Editing a minibinder against a Flavobacterium DUF4440 protein

The target, a DUF4440 domain-containing protein from Flavobacterium: MKYCLASLLLFLTIQTNAQVDKELYLTAQKMDSLLFAEGFNKCNYKILDQILADDLEFYHDKGGIKNKKEFIDATRNNICNSPNGKITREVVKGSTEVYPLEKNGKIYGFLQNGLHEFYIQEPGKKLYKTGRAKFSCLWLLATNGSWKLKRVFSYDHQASE

The starting 63-residue minibinder: MSNDLRDVDLDGLEVDWNDPDVRRLALEFRGQTAMIDDEEAYAEEKEKYKARLRNLVEEKAEQ

Computed backbone of the complex, before any changes:
């Protein structure tokens, strides 16, 4: 009886932590897809504006630091209005890692790490991979329950030869 | 016109912009510099790609 109760409590604790990790991983995949698949790749600036924190800082290892306005402007001008080709971004399958951030036992954010690749597709041509980089995203949980992207790092950019 | 790497001058060396390897290098340059707005950082990357382009063209001319 006594050991059965202790085993049950331990089992519930393990399941609770595994469920939280699974839910947060799924959240990271959903948020990445909304931001990049819908926002960045489909040039949906309303979605970018909704998901990017107002105080976003984007760090590029060769391009320096951009705030929210500068990031959206660069996306519009250099990605979405790029002549002779559509630029897109994809996460490398299996590369995503998610680490919760907690204060007083409550999740306030998470760190998403991974590898991402960039592509260009010219009209009527095949998709070309133009590079690969490491990335980190700091996601914060807003008081209204929505996730906001606060910091982005894109670094160790490698190009094909 | 739509690709900034095409603006480079290789001191009279002729470039076949329809060559698959040349086209890939030009697309790579566009992708790698898309988020580089600083003029000096952009020019630094462009000089690296200009050097790679010259080497590629010279290599093909030796074939």
């Amino acid at each position: 009886m006594k050991y059965c109760l202790a085993s049950l409590l331990l089992f519930l604790t393990i399941q609770t932590n595994a469920q939280v990790d699974k839910e947060l991983y799924l959240t990271a995949q959903k948020m990445d897809s909304l931001l990049f698949a819908e926002g960045f790749n489909k040039c949906n600036y309303k979605i970018l504006d909704q998901i990017l924190a107002d105080d976003l800082e984007f760090y590029h290892d060769k391009g320096g630091i951009k705030n929210k306005k500068e990031f959206i402007d660069a996306t519009r001008n250099n990605i979405c209005n790029s002549p002779n080709g559509k630029i897109t971004r994809e996460v490398v399958k299996g590369s995503t890692e998610v680490y919760p951030l907690e204060k007083n036992g409550k999740i306030y954010g998470f760190l998403q790490n991974g590898l991402h690749e960039f592509y260009i597709q010219e009209p009527g041509k095949k998709l070309y991979k133009t590079g690969r980089a490491k990335f980190s995203c700091l996601w914060l949980l807003a008081t209204n329950g929505s996730w906001k992207l606060k910091r982005v790092f894109s670094y160790d950019h490698q190009a094909s030869e | 016109m739509s690709n900034d790497l095409r603006d480079v001058d290789l001191d009279g060396l002729e470039v076949d912009w329809n060559d698959p390897d040349v086209r890939r290098l030009a697309l790579e340059f566009r992708g790698q510099t898309a988020m580089i707005d600083d003029e000096e950082a952009y020019a630094e990357e462009k000089e690296k790609y200009k050097a790679r382009l010259r080497n590629l063209v010279e290599e093909k001319a030796e074939q």

The target site includes a hydrophobic patch formed by Phe58, Phe71, Ala74 and Ile79, near Lys62 and Lys66, and a strand surface carrying Ile87, Ile120, Tyr128 and Thr130. The binder meets it mainly through its first helix and the following loop. Every structure and outcome here is computed, and no affinity has been measured. Each candidate is compared with the parent, the best design so far.

With p.Asn3Arg + p.Gly31Thr + p.Asp37Thr, the binder is predicted to outperform the parent. In the helix, Gly31 only grazes the target, whereas Thr31 packs against target Ile87, Ile120 and Thr130 and hydrogen-bonds to the last. Threonine's methyl and hydroxyl plausibly suit this mixed surface. Arg3 reaches target Asn78, and Thr37 trades a salt bridge with target Lys66 for a hydrogen bond. All three edits carry forward.

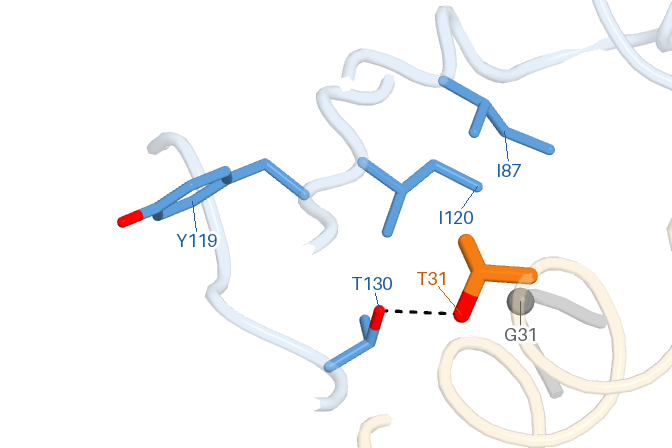
The p.Gly31Thr edit beside target Ile87, Ile120 and Thr130, with the old side chain gray, the new one orange and target residues blue. In every panel, a dashed line is a polar contact in that particular model; some don't hold up in repeat predictions, and the text doesn't count them.

Introducing p.Met35Leu + p.Thr37Glu is expected to lower binding. Glu37 restores the salt bridge, but the shorter, branched Leu35 exchanges target Phe71 and Ala74 for His60 and Ile79. Binder Thr31 also loses some packing, and these shifts may outweigh the charge pair.

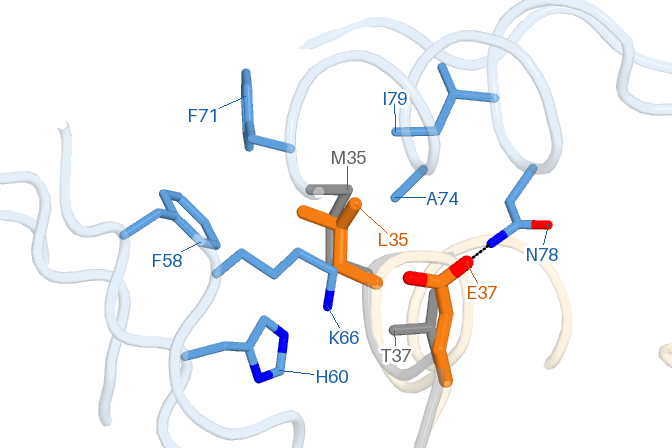
The p.Met35Leu + p.Thr37Glu edits near target Phe58, Lys66 and Phe71.

The computed binding call for p.Glu28Met + p.Ile36Thr is a loss. Met28 adds target Thr130 to its Ala159 contact, but in the loop Thr36 gives up most of isoleucine's packing on target His60, Lys62 and Gly63. Binder Glu45 also loses its salt bridge to that lysine.

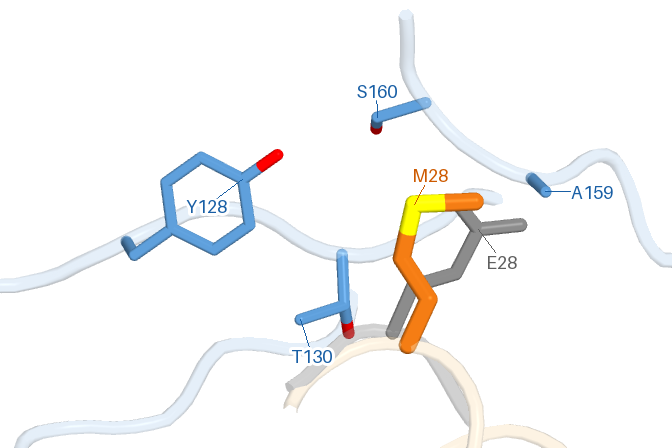
The p.Glu28Met edit near target Thr130 and Ala159.

Given p.Thr31Ile + p.Gln32Met + p.Ala34Ser, predicted binding drops sharply. Ile31 cannot hydrogen-bond to target Thr130 and trades Ile120 for Phe118. Met32 replaces a bond to the target Gln158 backbone with packing, while Ser34 keeps alanine's contacts. The missing polar bonds may be the cost.

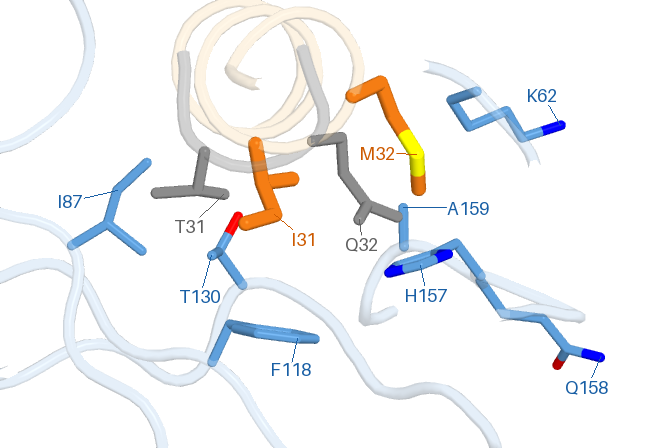
The p.Thr31Ile + p.Gln32Met edits near target Ile87, Thr130 and Gln158.

In the p.Glu28Ile + p.Arg30Val variant, modelled recognition improves. Ile28 covers target Thr130 as well as Ala159. Val30 gives up arginine's hydrogen bonds to target Ser82 and Pro83 and rests on Asn84, to which the backbones of binder Arg3 and Leu5 now bond. The smaller side chain may make room for the binder's N-terminal loop. This becomes the parent.

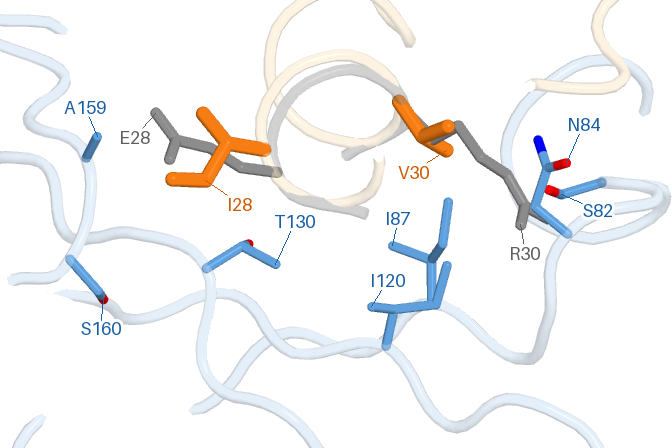
The p.Arg30Val + p.Glu28Ile edits near target Asn84, Thr130 and Ala159.

When p.Arg6Asp + p.Gln32Trp enters the parent, predicted binding is much weakened. Asp6 forfeits a loop salt bridge with target Glu122. Trp32 packs on target Lys62, His157 and Ala159, where glutamine makes only glancing contact, but this apparently does not compensate.

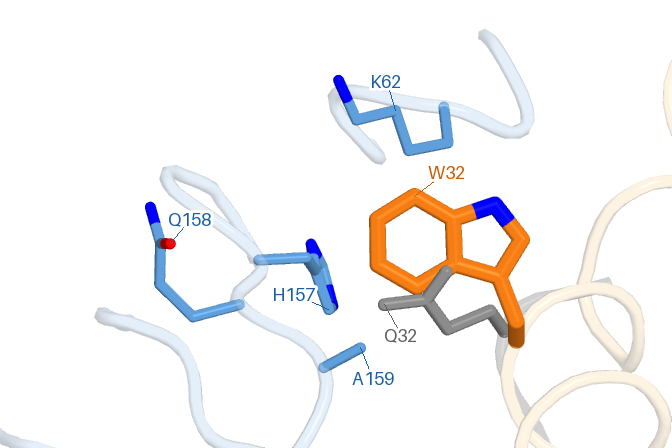
The p.Gln32Trp edit near target Lys62, His157 and Ala159.

Carrying p.Asn18Trp + p.Met35Ser, the binder is predicted to fall far below the parent. Met35 now spans the hydrophobic patch, whereas Ser35 retains only target His60 and a backbone bond to Lys66. Uncovering that patch is the likely problem, though Trp18 also loses a hydrogen bond to target Lys125.

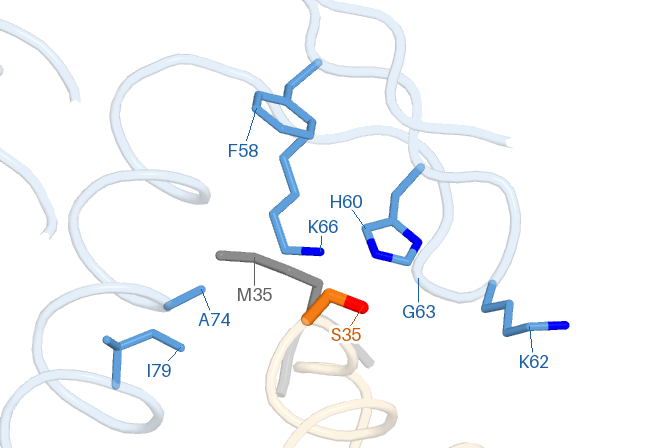
The p.Met35Ser edit near target Phe58, His60 and Ile79.

Introducing p.Arg3Leu + p.Arg23Lys is expected to reduce binding. Leu3 lets go of target Pro83 and Asn84. In the helix, Lys23 loses arginine's salt bridge with target Glu122 and its packing on Tyr128, yet stays near the like-charged Lys125. Positive charge alone does not preserve these contacts.

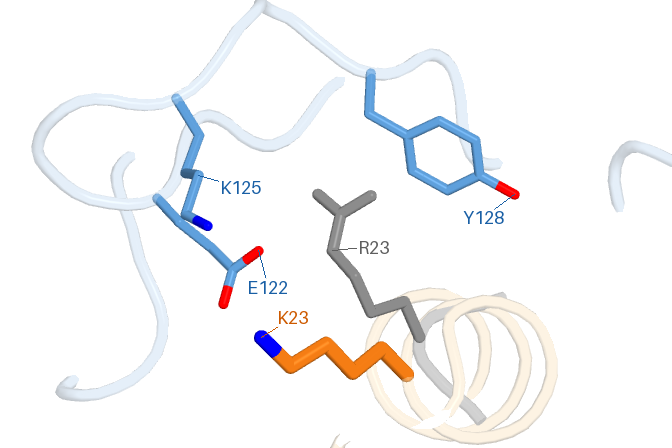
The p.Arg23Lys edit near target Glu122, Lys125 and Tyr128.

The computed call for p.Asp4Asn + p.Ile36Val is no real change. Loop position 4 only brushes the target either way, and valine packs on target Lys62 as isoleucine does. The parent stays.

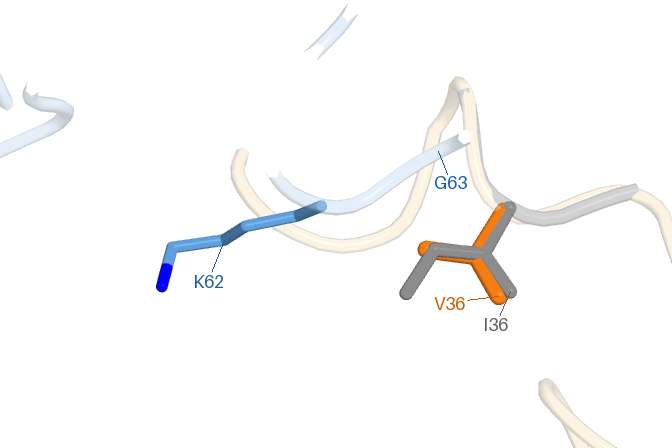
The p.Ile36Val edit near target Lys62 and Gly63.

Given p.Asp4Trp + p.Leu5Lys + p.Ala34Leu, modelled binding falls steeply. Trp4 reaches target Asn84, but Lys5 and binder Arg3 lose their bonds to it. Leu34 adds packing on target Asn78 and Ile87. Either crowding there or the loosened loop could be responsible.

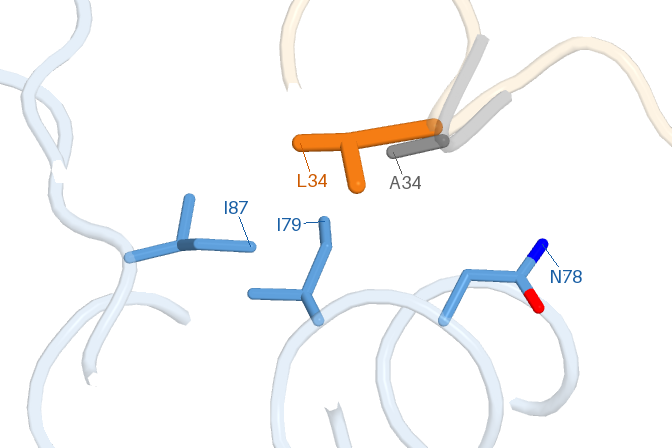
The p.Ala34Leu edit near target Asn78, Ile79 and Ile87.

In the p.Leu5Asn + p.Arg24Leu variant, predicted recognition is far poorer. Asn5 hydrogen-bonds to target Asn84 but loses leucine's packing. Leu24 settles on target Tyr128 and cannot make arginine's bond to the Ser160 backbone, suggesting a role for a long hydrogen-bond donor.

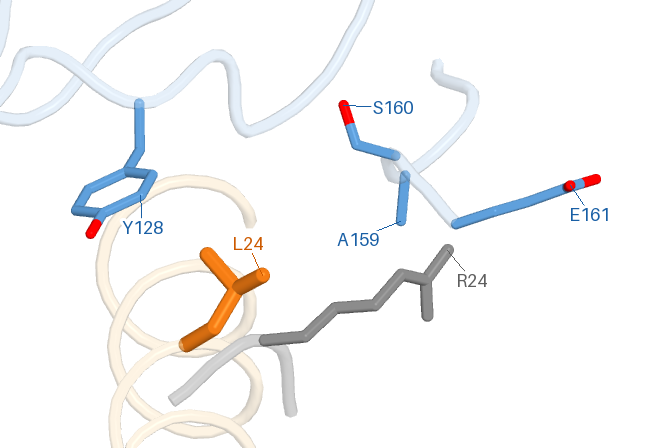
The p.Arg24Leu edit near target Tyr128 and Ser160.

When p.Ile28Leu + p.Thr31Met is introduced, computed binding weakens. Leu28 keeps the same partners, while Met31 loses target Ile87, Ile120 and the hydrogen bond to Thr130. That points toward position 31, where a longer chain actually touches less.

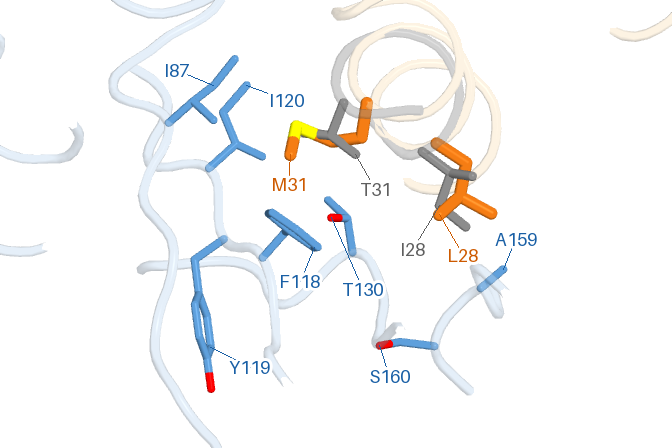
The p.Thr31Met + p.Ile28Leu edits near target Ile87, Ile120 and Thr130.

With p.Ile28Gln + p.Met35Glu, the binder is predicted to underperform the parent. Gln28 keeps its packing and bonds to the target Ser160 backbone. Glu35 forms a salt bridge with target Lys66 but abandons the hydrophobic patch, probably a poor exchange.

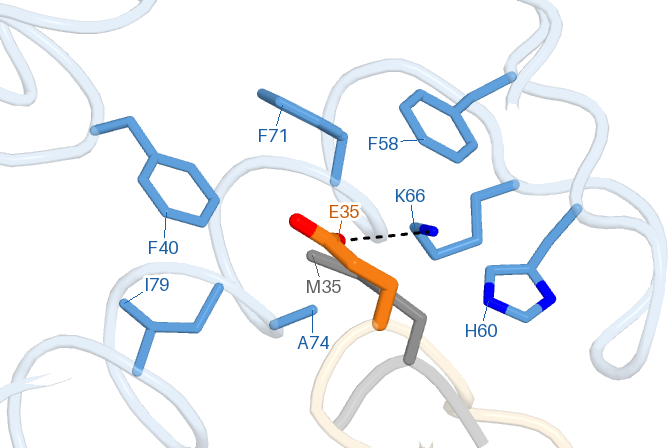
The p.Met35Glu edit near target Phe58, Lys66 and Phe71.

Introducing p.Arg3Phe + p.Arg23Val + p.Met35Phe is expected to lower binding greatly. Phe35 retains methionine's partners and adds target Phe40. However, Phe3 leaves target Pro83, and Val23 loses both the Glu122 salt bridge and the Tyr128 packing, so the ring at 35 cannot be judged alone.

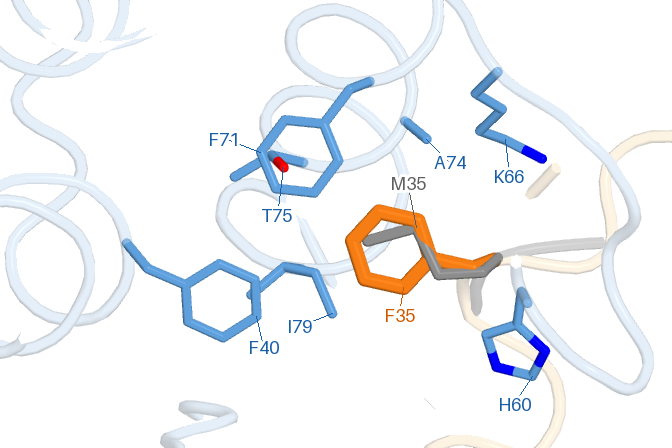
The p.Met35Phe edit near target Phe40, Phe71 and Ile79.

The computed call for p.Arg3Ile + p.Arg23Glu + p.Met35Phe is a large loss. Ile3 has no lasting contact, and Glu23 pairs with target Lys125 but faces the like-charged Glu122. Phe35 again covers the patch, and again its effect is entangled with the removal of both arginines.

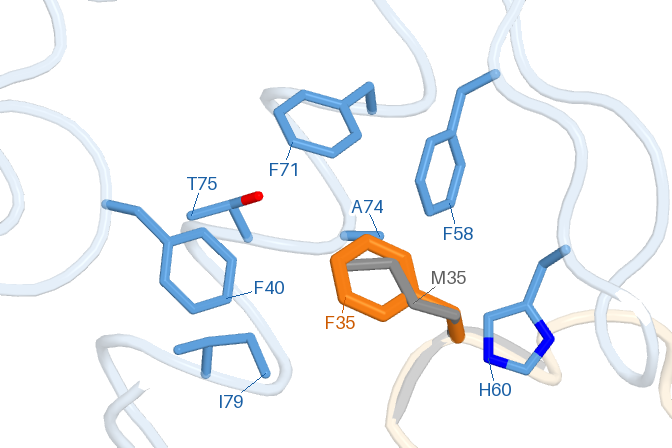
The p.Met35Phe edit near target Phe40, Phe58 and Phe71.

Given p.Arg23Val + p.Val30Thr + p.Gln32Met, predicted binding drops sharply. Thr30 adds a hydrogen bond to target Asn84, and Met32 packs on target His157 and Ala159. Val23 once more loses the bridge to target Glu122, a plausible contributor.

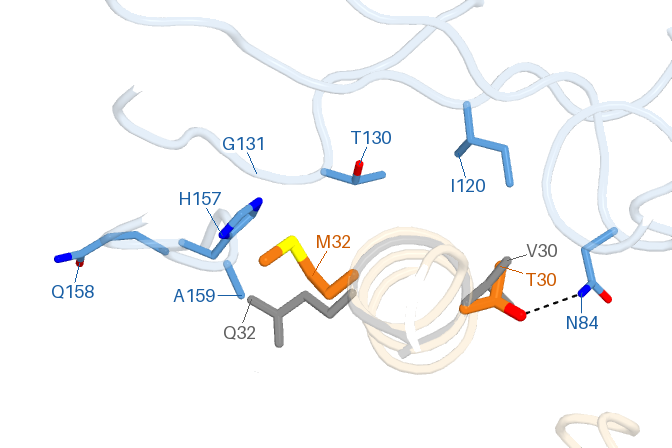
The p.Val30Thr + p.Gln32Met edits near target Asn84, His157 and Ala159.

In the p.Ser2Asn + p.Leu27Ala + p.Gln32Arg variant, modelled recognition is much poorer. Position 2 stays clear of the target. In the helix, Ala27 keeps target Tyr128 but no longer reaches Ile120 or Glu122, while Arg32 brings positive charge near target Lys62. Lost packing and repulsion may both matter.

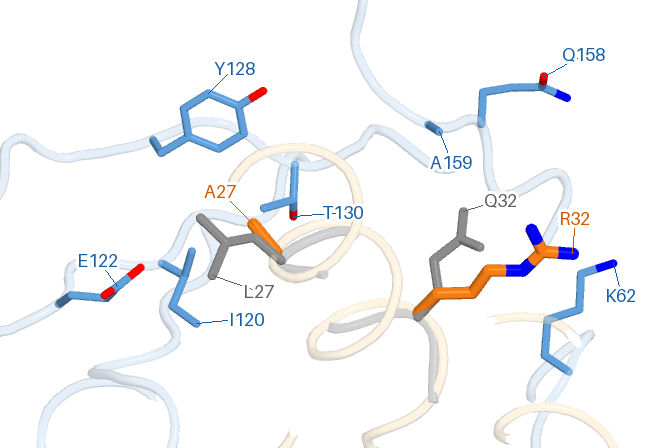
The p.Leu27Ala + p.Gln32Arg edits near target Lys62, Ile120 and Tyr128.

When p.Leu5Phe + p.Arg24Lys + p.Leu27Met is introduced, predicted binding is essentially unchanged. Phe5 still packs on target Asn84, Lys24 bonds to the backbone of target Glu161 instead of Ser160, and Met27 keeps leucine's partners while adding Asn84. Similar chemistry seems to suffice, even though binder Arg3 loses its contacts. The parent stays.

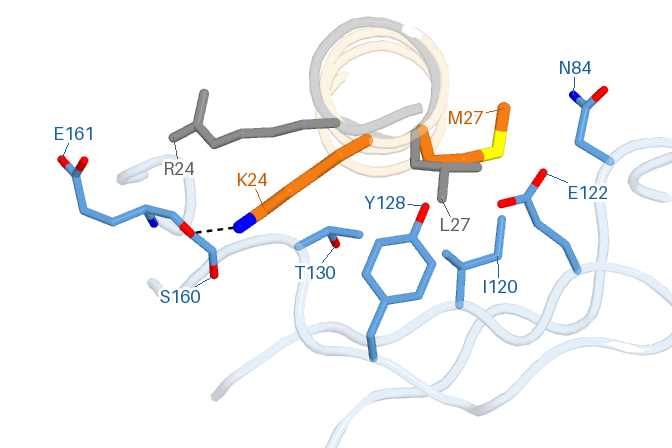
The p.Leu27Met + p.Arg24Lys edits near target Ile120, Tyr128 and Glu161.

With p.Arg3Ile + p.Val30Phe + p.Thr31Val, the binder is predicted to trail the parent by a wide margin. Val31 packs like threonine but cannot hydrogen-bond to target Thr130. Phe30 spreads over target Ser82, Pro83, Asn84, Ile87 and Ile120, while binder Ile3 and Leu5 lose their hold, perhaps displaced by the ring.

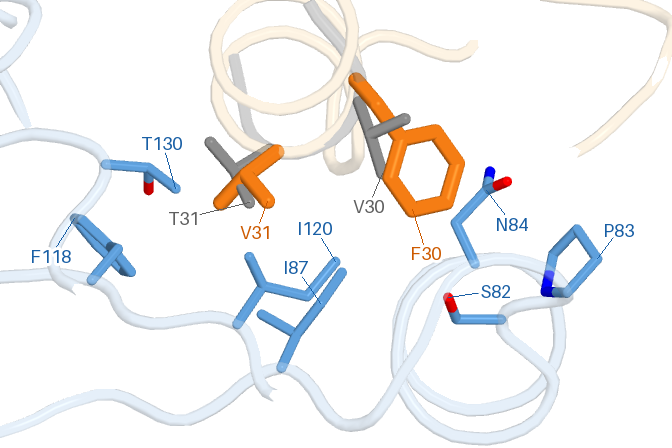
The p.Val30Phe + p.Thr31Val edits near target Asn84, Ile87 and Thr130.

The best design combines p.Asn3Arg + p.Glu28Ile + p.Arg30Val + p.Gly31Thr + p.Asp37Thr and is predicted to bind far better than the start, with a confidently modelled interface: MSRDLRDVDLDGLEVDWNDPDVRRLALIFVTQTAMITDEEAYAEEKEKYKARLRNLVEEKAEQ

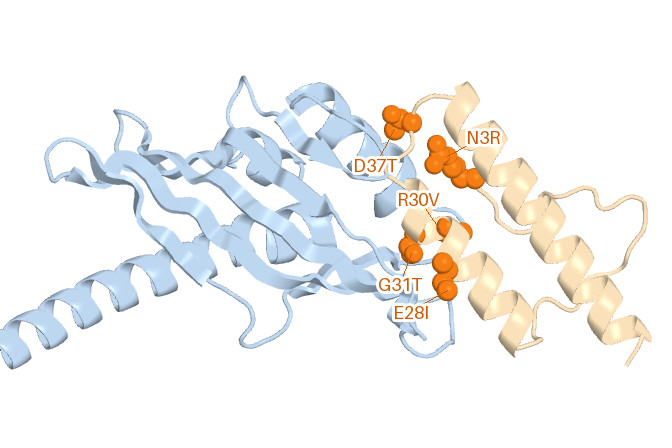
The whole final complex, with the target pale blue, the binder pale orange and side chains that differ from the start as orange spheres.

Because every candidate combines edits, what this target wants has to be inferred. The predictions favor methionine at binder position 35 to span the hydrophobic patch, and threonine at 31 to pack while hydrogen-bonding to target Thr130. Along the helix they favor leucine or methionine at 27, isoleucine at 28, and compact valine and alanine at 30 and 34. They also favor arginine at 6 and 23 facing target Glu122, arginine or lysine at 24, and an N-terminal loop with arginine at 3 and a hydrophobic residue at 5 beside target Asn84. Isoleucine or valine serves at 36.

The predictions disfavor polar side chains at 35, loss of the hydroxyl at 31, and bulkier or positive replacements for binder Gln32. Extra packing elsewhere repeatedly fails to rescue candidates that give up these features.